Design review of a minibinder against a Nonomuraea sensor domain-containing protein

The starting design was a helical minibinder of 72 residues that sat with its third and fourth helices against the strands and adjoining loops of its target, a sensor domain-containing protein from Nonomuraea. All structures and outcomes described here were computed, and none was tested by experiment.

Target sequence: MMKTGIALAAATATLAWGVPAQAASSALPKGFLLTEAAARGPHKDVERWKISDARTAGLLLDPCEHRYWSGKKATDRGRIASRTIVKTVEVESWGEQVALYRDVKAARTVMKGVRADLKRCAVGGDDFLKSTYTSRPLKVGDEGIRAVHRDFEGSIRFVAVRRGAAVLIYMEVGDSGRGLPVKDFRTQVKQAGTMATRVCGLPEARCEKA

Starting design: MKYTVKELIARLFESGRGGADLEDIMRAFEAYERSKTDRDAIRLRRMVYRHFPREFPVFIEALEALIDEALE

Here is the predicted structure of the unmutated complex.
Amino acid sequence: MMKTGIALAAATATLAWGVPAQAASSALPKGFLLTEAAARGPHKDVERWKISDARTAGLLLDPCEHRYWSGKKATDRGRIASRTIVKTVEVESWGEQVALYRDVKAARTVMKGVRADLKRCAVGGDDFLKSTYTSRPLKVGDEGIRAVHRDFEGSIRFVAVRRGAAVLIYMEVGDSGRGLPVKDFRTQVKQAGTMATRVCGLPEARCEKA
Amino acid sequence: MKYTVKELIARLFESGRGGADLEDIMRAFEAYERSKTDRDAIRLRRMVYRHFPREFPVFIEALEALIDEALE
């Protein structure tokens, strides 16, 4: 039985190509997200915090119901890292997400797809599950969207912004007035603007170097 | 004894509470299972809070465990 000869050939070939995991997860330093210190530190008893480093986590803004924006799907294949933080207090929720893509083109493709989904899935469900998305452009980072999801139980505001190869999403339970006035998104816009500057400290964000 | 979200819904049906509201909650839960989105989790949480506030704390623990599995 040729264990050494076969094992060396098979081990060399299979092991050399099979360990990319450590390169995929290093792009977001610990503590990088704006809410991360609060999420990792002591919490009030009523707060529930979740942190995920999964590259494959679904985008917080995924307007159609089948999770098309996940690192597991071909539509979001270019994602190299992400971190997602969600805070919940009873029925109120706040979310922060940073997703890094291999290049600016991949991040643009995601933003374009999310815009298309906001139109395609603007009305969903029927009867009691009926829901809507409304959205408007947002001038933050290189491109942005503000959106509201509404159903009979309430509303969720979203801000999604691209800066370079980074996609930044801020989610917050709450509504907006007719026309989605920017003032209703003030906190989320400040967060997105701050993070849009901060991500440019990462080479992987590929902010406008040229 | 710990229950899943589906088992909690079944127990509410057995108790005779809710009727149409509980059917709506079941359909909202099925929507979450399909989508795995925070959007659908928030809706489900709101519905349980509105219609079954006594059961909400136990329900939320079951839901958060399910969300944790999805986030890996």

Helix 3 formed the middle of the interface. From it, I42 rested on target S93 and M171, R39 hydrogen-bonded to target Y133 and the backbone of P63, and R43 and R50 formed salt bridges with target D151 and E153, respectively. On helix 4, E64 and D68 paired with target K50, while L71 met target S52. From helix 2, D24 and R27 lay against target F128. Each mutant was compared with the reference, meaning the best design up to that point.

The first mutant carried S35->Y, and its predicted binding moved downward. Binder S35, on helix 2, had rested against target E65, whereas the tyrosine version could not be placed on the target with confidence. A large aromatic ring may have been hard to accommodate beside that target loop.

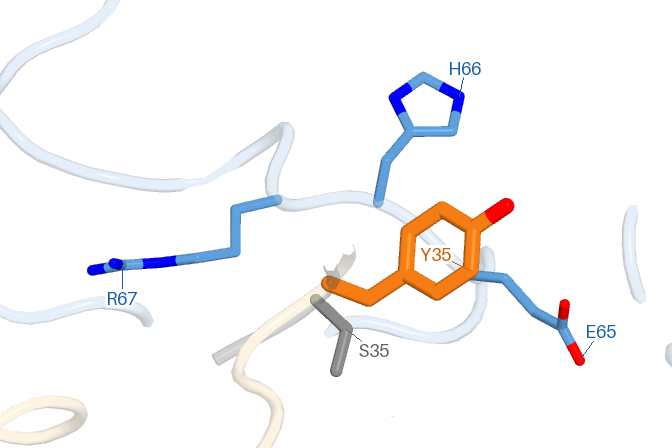
Binder S35->Y near target E65, H66 and R67, with the old side chain in gray, the new one in orange and target residues in blue. The close-ups each come from a single predicted structure, whose polar contacts are dashed; the text counts only contacts that most of the models share.

The I60->E change helped predicted binding. On helix 4, the isoleucine had only grazed target R48, while the glutamate formed a salt bridge with it. Giving that positive side chain an acidic partner probably explained the gain, which came even though binder R46 lost its contact with target G154. This mutant became the reference.

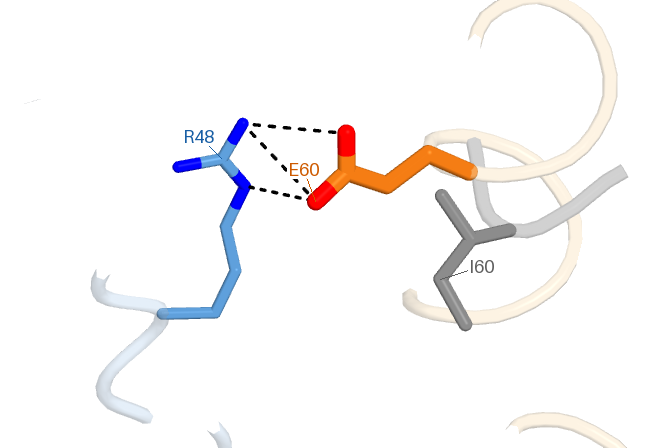
Binder I60->E beside target R48.

With M47->I made in helix 3, the outcome was a steep decline in predicted binding. The methionine had lain against target E153, and no reliable bound arrangement emerged for the mutant. Isoleucine is also hydrophobic, but it is shorter and branches next to the backbone, so it may have lacked the reach and flexibility to fit against this target loop.

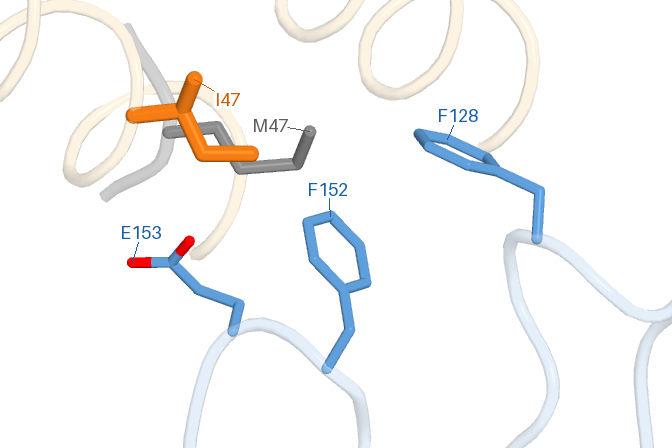
Binder M47->I with target F128, F152 and E153.

For D68->E, predicted binding showed no clear movement. Either acid lay against target K50 and formed a salt bridge with it. Elsewhere, binder R45 and E64 gained hydrogen bonds to the target's E90 backbone and T88, respectively, and binder M47 reached target F152. However, E64 lost its salt bridge to target K50, and binder L71 no longer packed against target S52. These shifts may have offset one another, and D68 was kept.

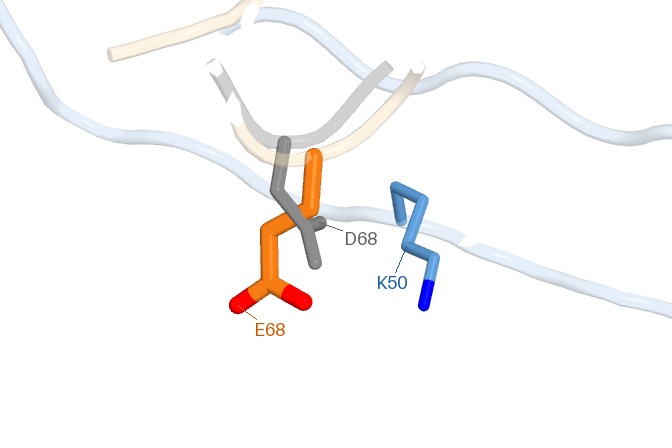
Binder D68->E beside target K50.

The R43->N change hurt binding in the prediction. Binder R43 had extended from helix 3 to touch target L129 and form a salt bridge with D151. Asparagine is short and neutral, so the loss of both reach and charge was a likely cause, although the mutant's placement was too uncertain to show its contacts.

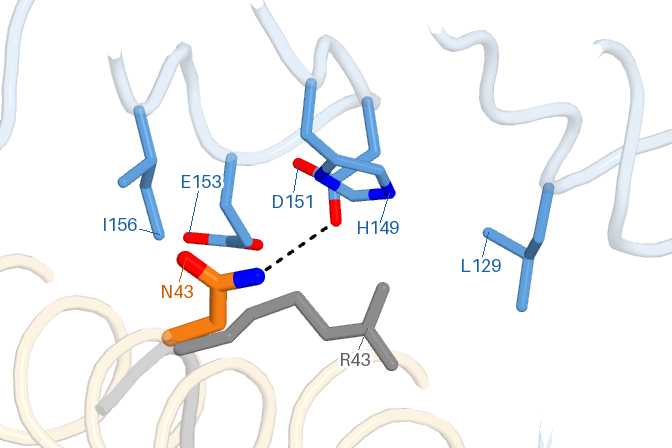
Binder R43->N among target L129, H149, D151, E153 and I156.

Another mutant carried E60->R, and the result was a large drop in expected binding. The binder glutamate had been paired with target R48, and with arginine there was no dependable model of the complex. Repulsion between like charges was a reasonable inference, since it matched the order at this position: the acid ranked highest, neutral isoleucine below it, and the positive residue far below the acid.

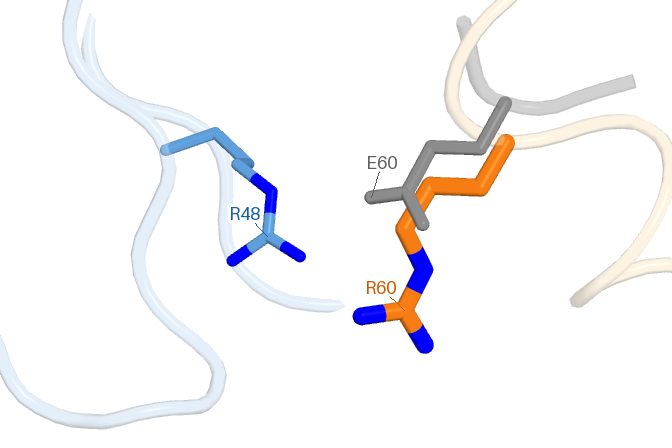
Binder E60->R beside target R48.

S35->A sent predicted binding sharply downward. In this reference, binder S35 had no consistent contact with the target, and the alanine mutant had no trustworthy placement, so the contacts did not explain the result. Because a small replacement and a large one had both fared poorly, bulk alone could not be the reason. The serine hydroxyl may have helped shape the end of helix 2.

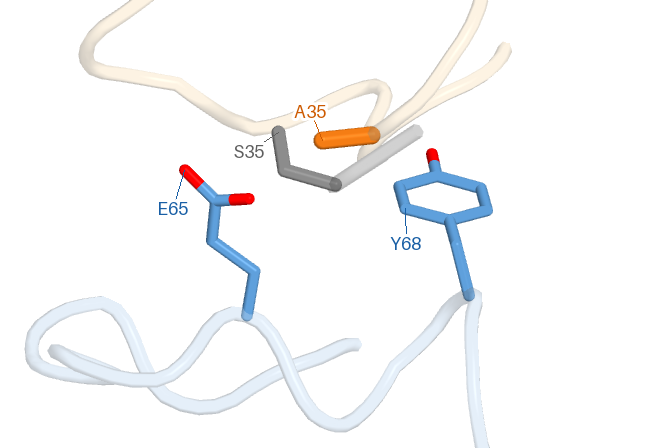
Binder S35->A near target E65 and Y68.

The R46->K change weakened modelled binding. On helix 3, the arginine had leaned on target V91 and donated a hydrogen bond to the backbone of target E153. The lysine version was not confidently positioned. As the positive charge was retained, the site probably depended on the longer reach of arginine or on its flat, hydrogen-bonding guanidinium group.

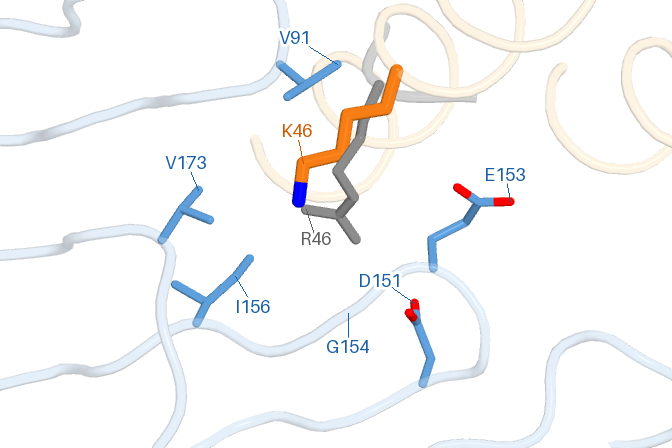
Binder R46->K with target V91, D151, E153, G154, I156 and V173.

When I42->L was made, the predicted outcome was an improvement in binding. The isoleucine on helix 3 had touched target S93 and M171, while the leucine kept S93 and met V86 in place of M171. Binder R45 gained a hydrogen bond to the target E90 backbone and binder M47 came against target F152, although binder D38 lost its packing with target L60. Moving the branch point outward may have let the helix settle better on the strands. L42 joined E60 in the reference.

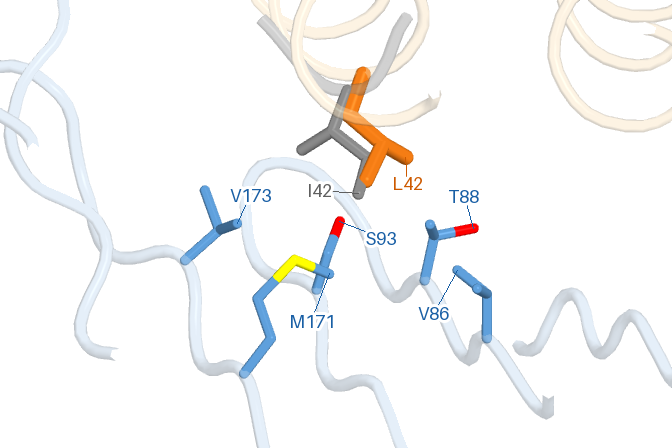
Binder I42->L facing target V86, T88, S93, M171 and V173.

With R45->Y, the direction of computed binding was steeply downward. Binder R45 had lain along target T88 and hydrogen-bonded to the backbone of E90, and the mutant yielded no convincing bound structure. A rigid tyrosine ring probably could not follow the path that the flexible arginine took to that backbone.

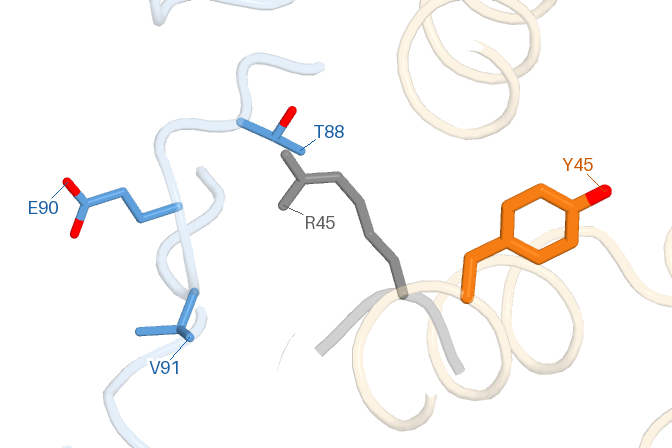
Binder R45->Y, with the mutant laid onto the earlier design's pose, near target T88, E90 and V91.

The R43->K change reduced predicted binding. Lysine preserved the salt bridge with target D151, but it lay against target H149, D151 and I156, whereas arginine had packed against L129 and E153. Binder D24 also lost contact with target F128. Taken with the asparagine result, this suggested that charge alone was insufficient at position 43 and that the length and shape of arginine mattered.

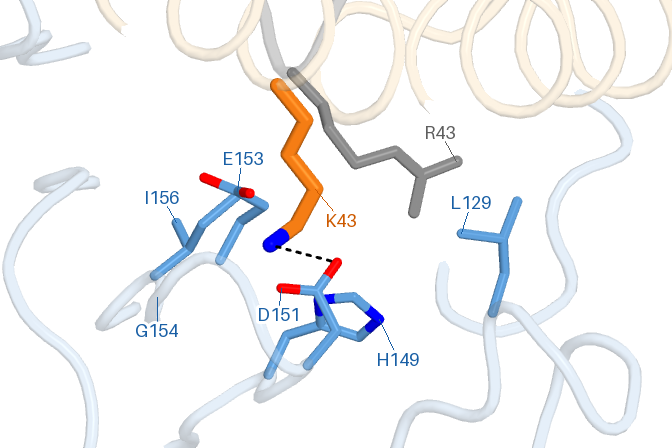
Binder R43->K among target L129, H149, D151, E153, G154 and I156.

K36->Y was made in the loop between binder helices 2 and 3, and expected binding declined greatly. The lysine had only brushed target R67, while the tyrosine rested on target Y68. Contacts also shifted along helix 3: L42 exchanged target V86 for V91 and I156, R46 came against target E153, and R50 lost its hydrogen bond to the E153 backbone. Binder L71 left target V86 as well. The new aromatic contact may have come at the price of a poorer seat for the binder as a whole.

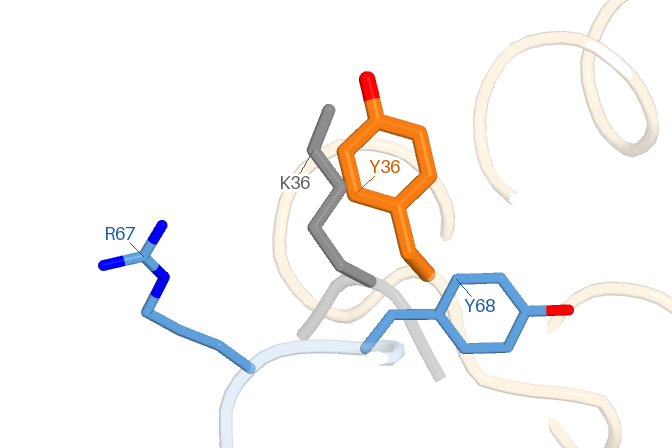
Binder K36->Y near target R67 and Y68.

Predicted binding also went down with R50->Y. Binder R50 had held target E153 through both a salt bridge and a hydrogen bond to its backbone. The tyrosine made neither and lay against target V91 instead, a nonpolar contact that apparently did not repay the loss of the charged pairing.

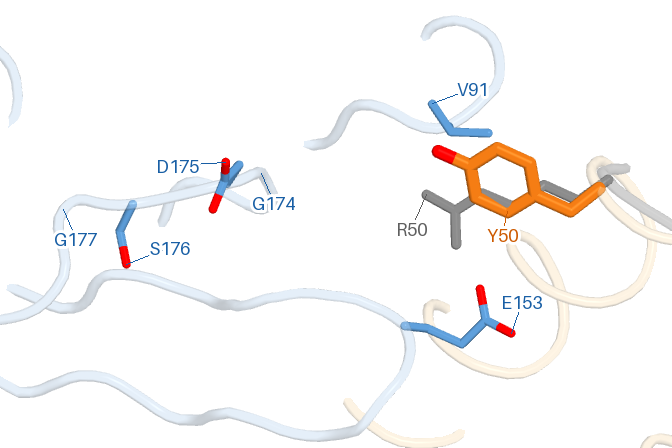
Binder R50->Y with target V91, E153 and the stretch from G174 to G177.

The E69->W change badly hurt modelled binding. This glutamate on helix 4 had made only glancing contact with target R67, and the tryptophan mutant's position on the target remained uncertain. So faint a contact did not account for so large an effect. Replacing a charged residue with a bulky ring might have disturbed the binder itself.

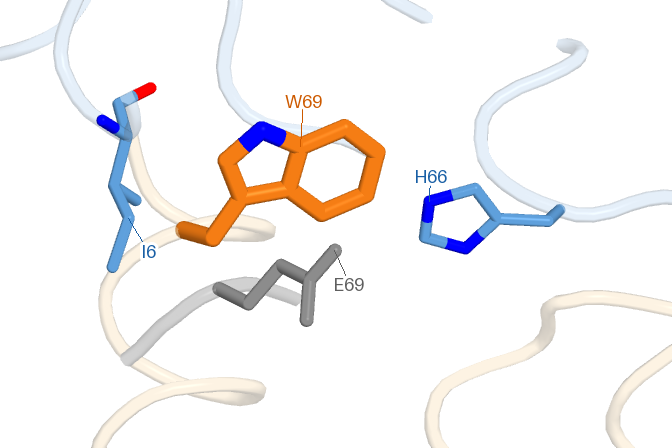
Binder E69->W with target I6 and H66.

The binder next received D38->L, and the outcome was a large improvement in predicted binding. The aspartate, early in helix 3, had scarcely reached target L59, L60 and M171. The leucine packed against target V86, which binder L42 now gave up, and binder I67 gained contact with target K50. The target residues around position 38 were hydrophobic, so the gain plausibly came from replacing a charge that is costly to shield from water with a nonpolar side chain. L38 was carried forward with L42 and E60.

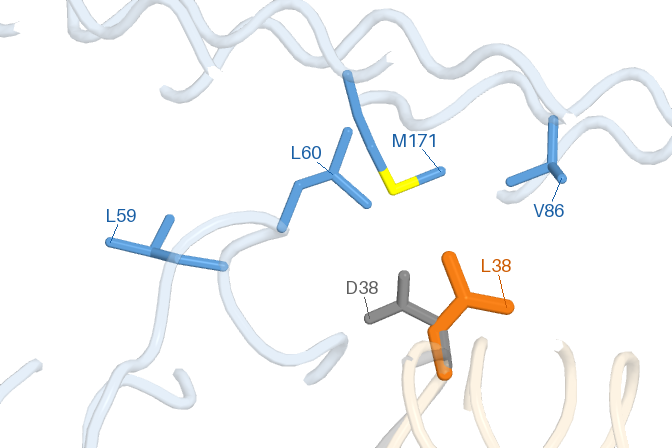
Binder D38->L among target L59, L60, V86 and M171.

L71->N took computed binding a long way down. Near the end of helix 4, the leucine had nestled against target K50, T84 and V86 while its backbone hydrogen-bonded to target S52. Asparagine kept only the backbone bond. New contacts of binder S35 with target E65 and binder L42 with target M171 did not compensate, which suggested that nonpolar packing at position 71 helped anchor the helix.

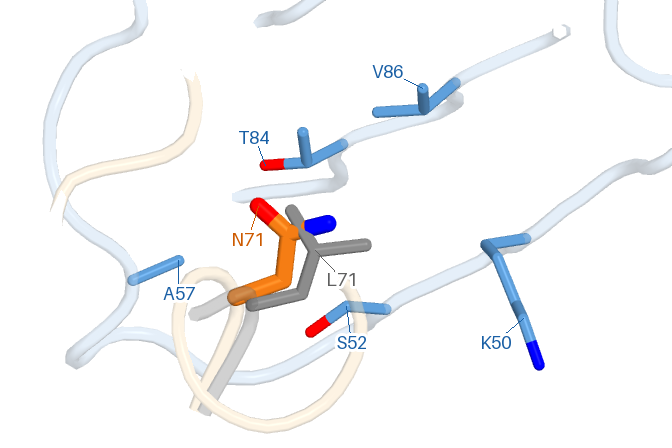
Binder L71->N with target K50, S52, A57, T84 and V86.

The Y49->F change was about neutral for predicted binding. Both rings lay against target E90 and V91, and the only added contact was between binder R39 and target I156. The tyrosine hydroxyl therefore seemed to contribute little, and the reference kept Y49.

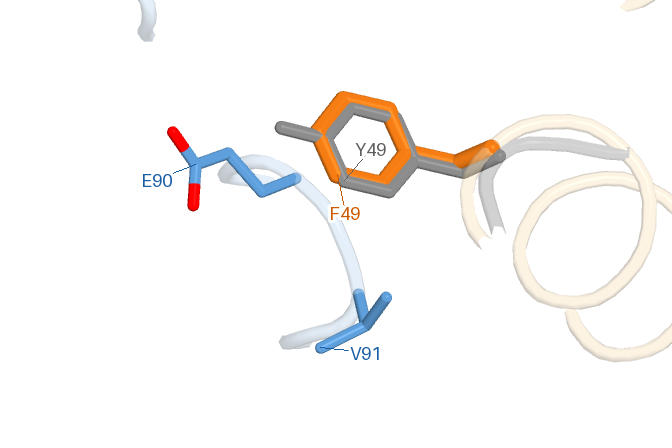
Binder Y49->F beside target E90 and V91.

The best design of the series combined D38->L, I42->L and I60->E. It ranked far above the starting design in predicted binding, and its interface was modelled with confidence.

Final design: MKYTVKELIARLFESGRGGADLEDIMRAFEAYERSKTLRDALRLRRMVYRHFPREFPVFEEALEALIDEALE

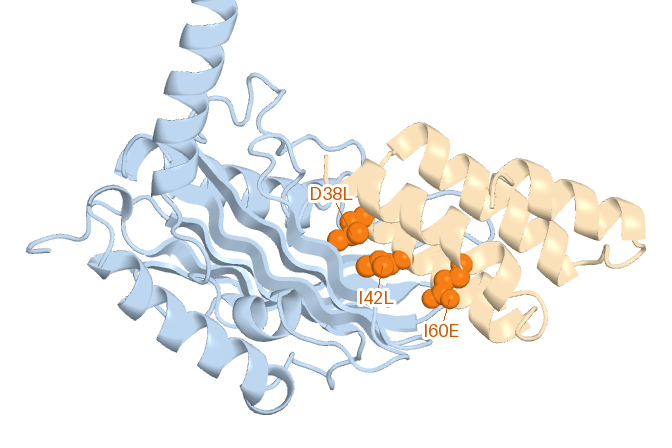
The whole final complex, with the target in pale blue, the binder in pale orange and the side chains that differ from the start as orange spheres.

Against this target, the predictions favored nonpolar side chains over the strands around target V86 and S93, with leucine at binder positions 38, 42 and 71. Shape mattered along with hydrophobicity, since leucine outranked isoleucine at 42, and methionine far outranked it at 47, beside target F152 and E153. Either tyrosine or phenylalanine served at binder position 49.

Around that center, they favored complementary charges and hydrogen bonds. On helix 3, this meant arginine at 43 and 50 for target D151 and E153, and at 45 and 46 for the region of target T88 to V91. On helix 4, it meant glutamate at 60 for target R48 and acids facing target K50, where aspartate and glutamate did about equally well at 68. The changes to avoid, on these predictions, were replacing those arginines (even with lysine at 43 or 46), putting a positive charge opposite target R48, and using short polar residues at binder positions 38 or 71. The predictions also favored keeping binder S35 and leaving large aromatic rings out of positions 36 and 69, although these sites made little contact with the target.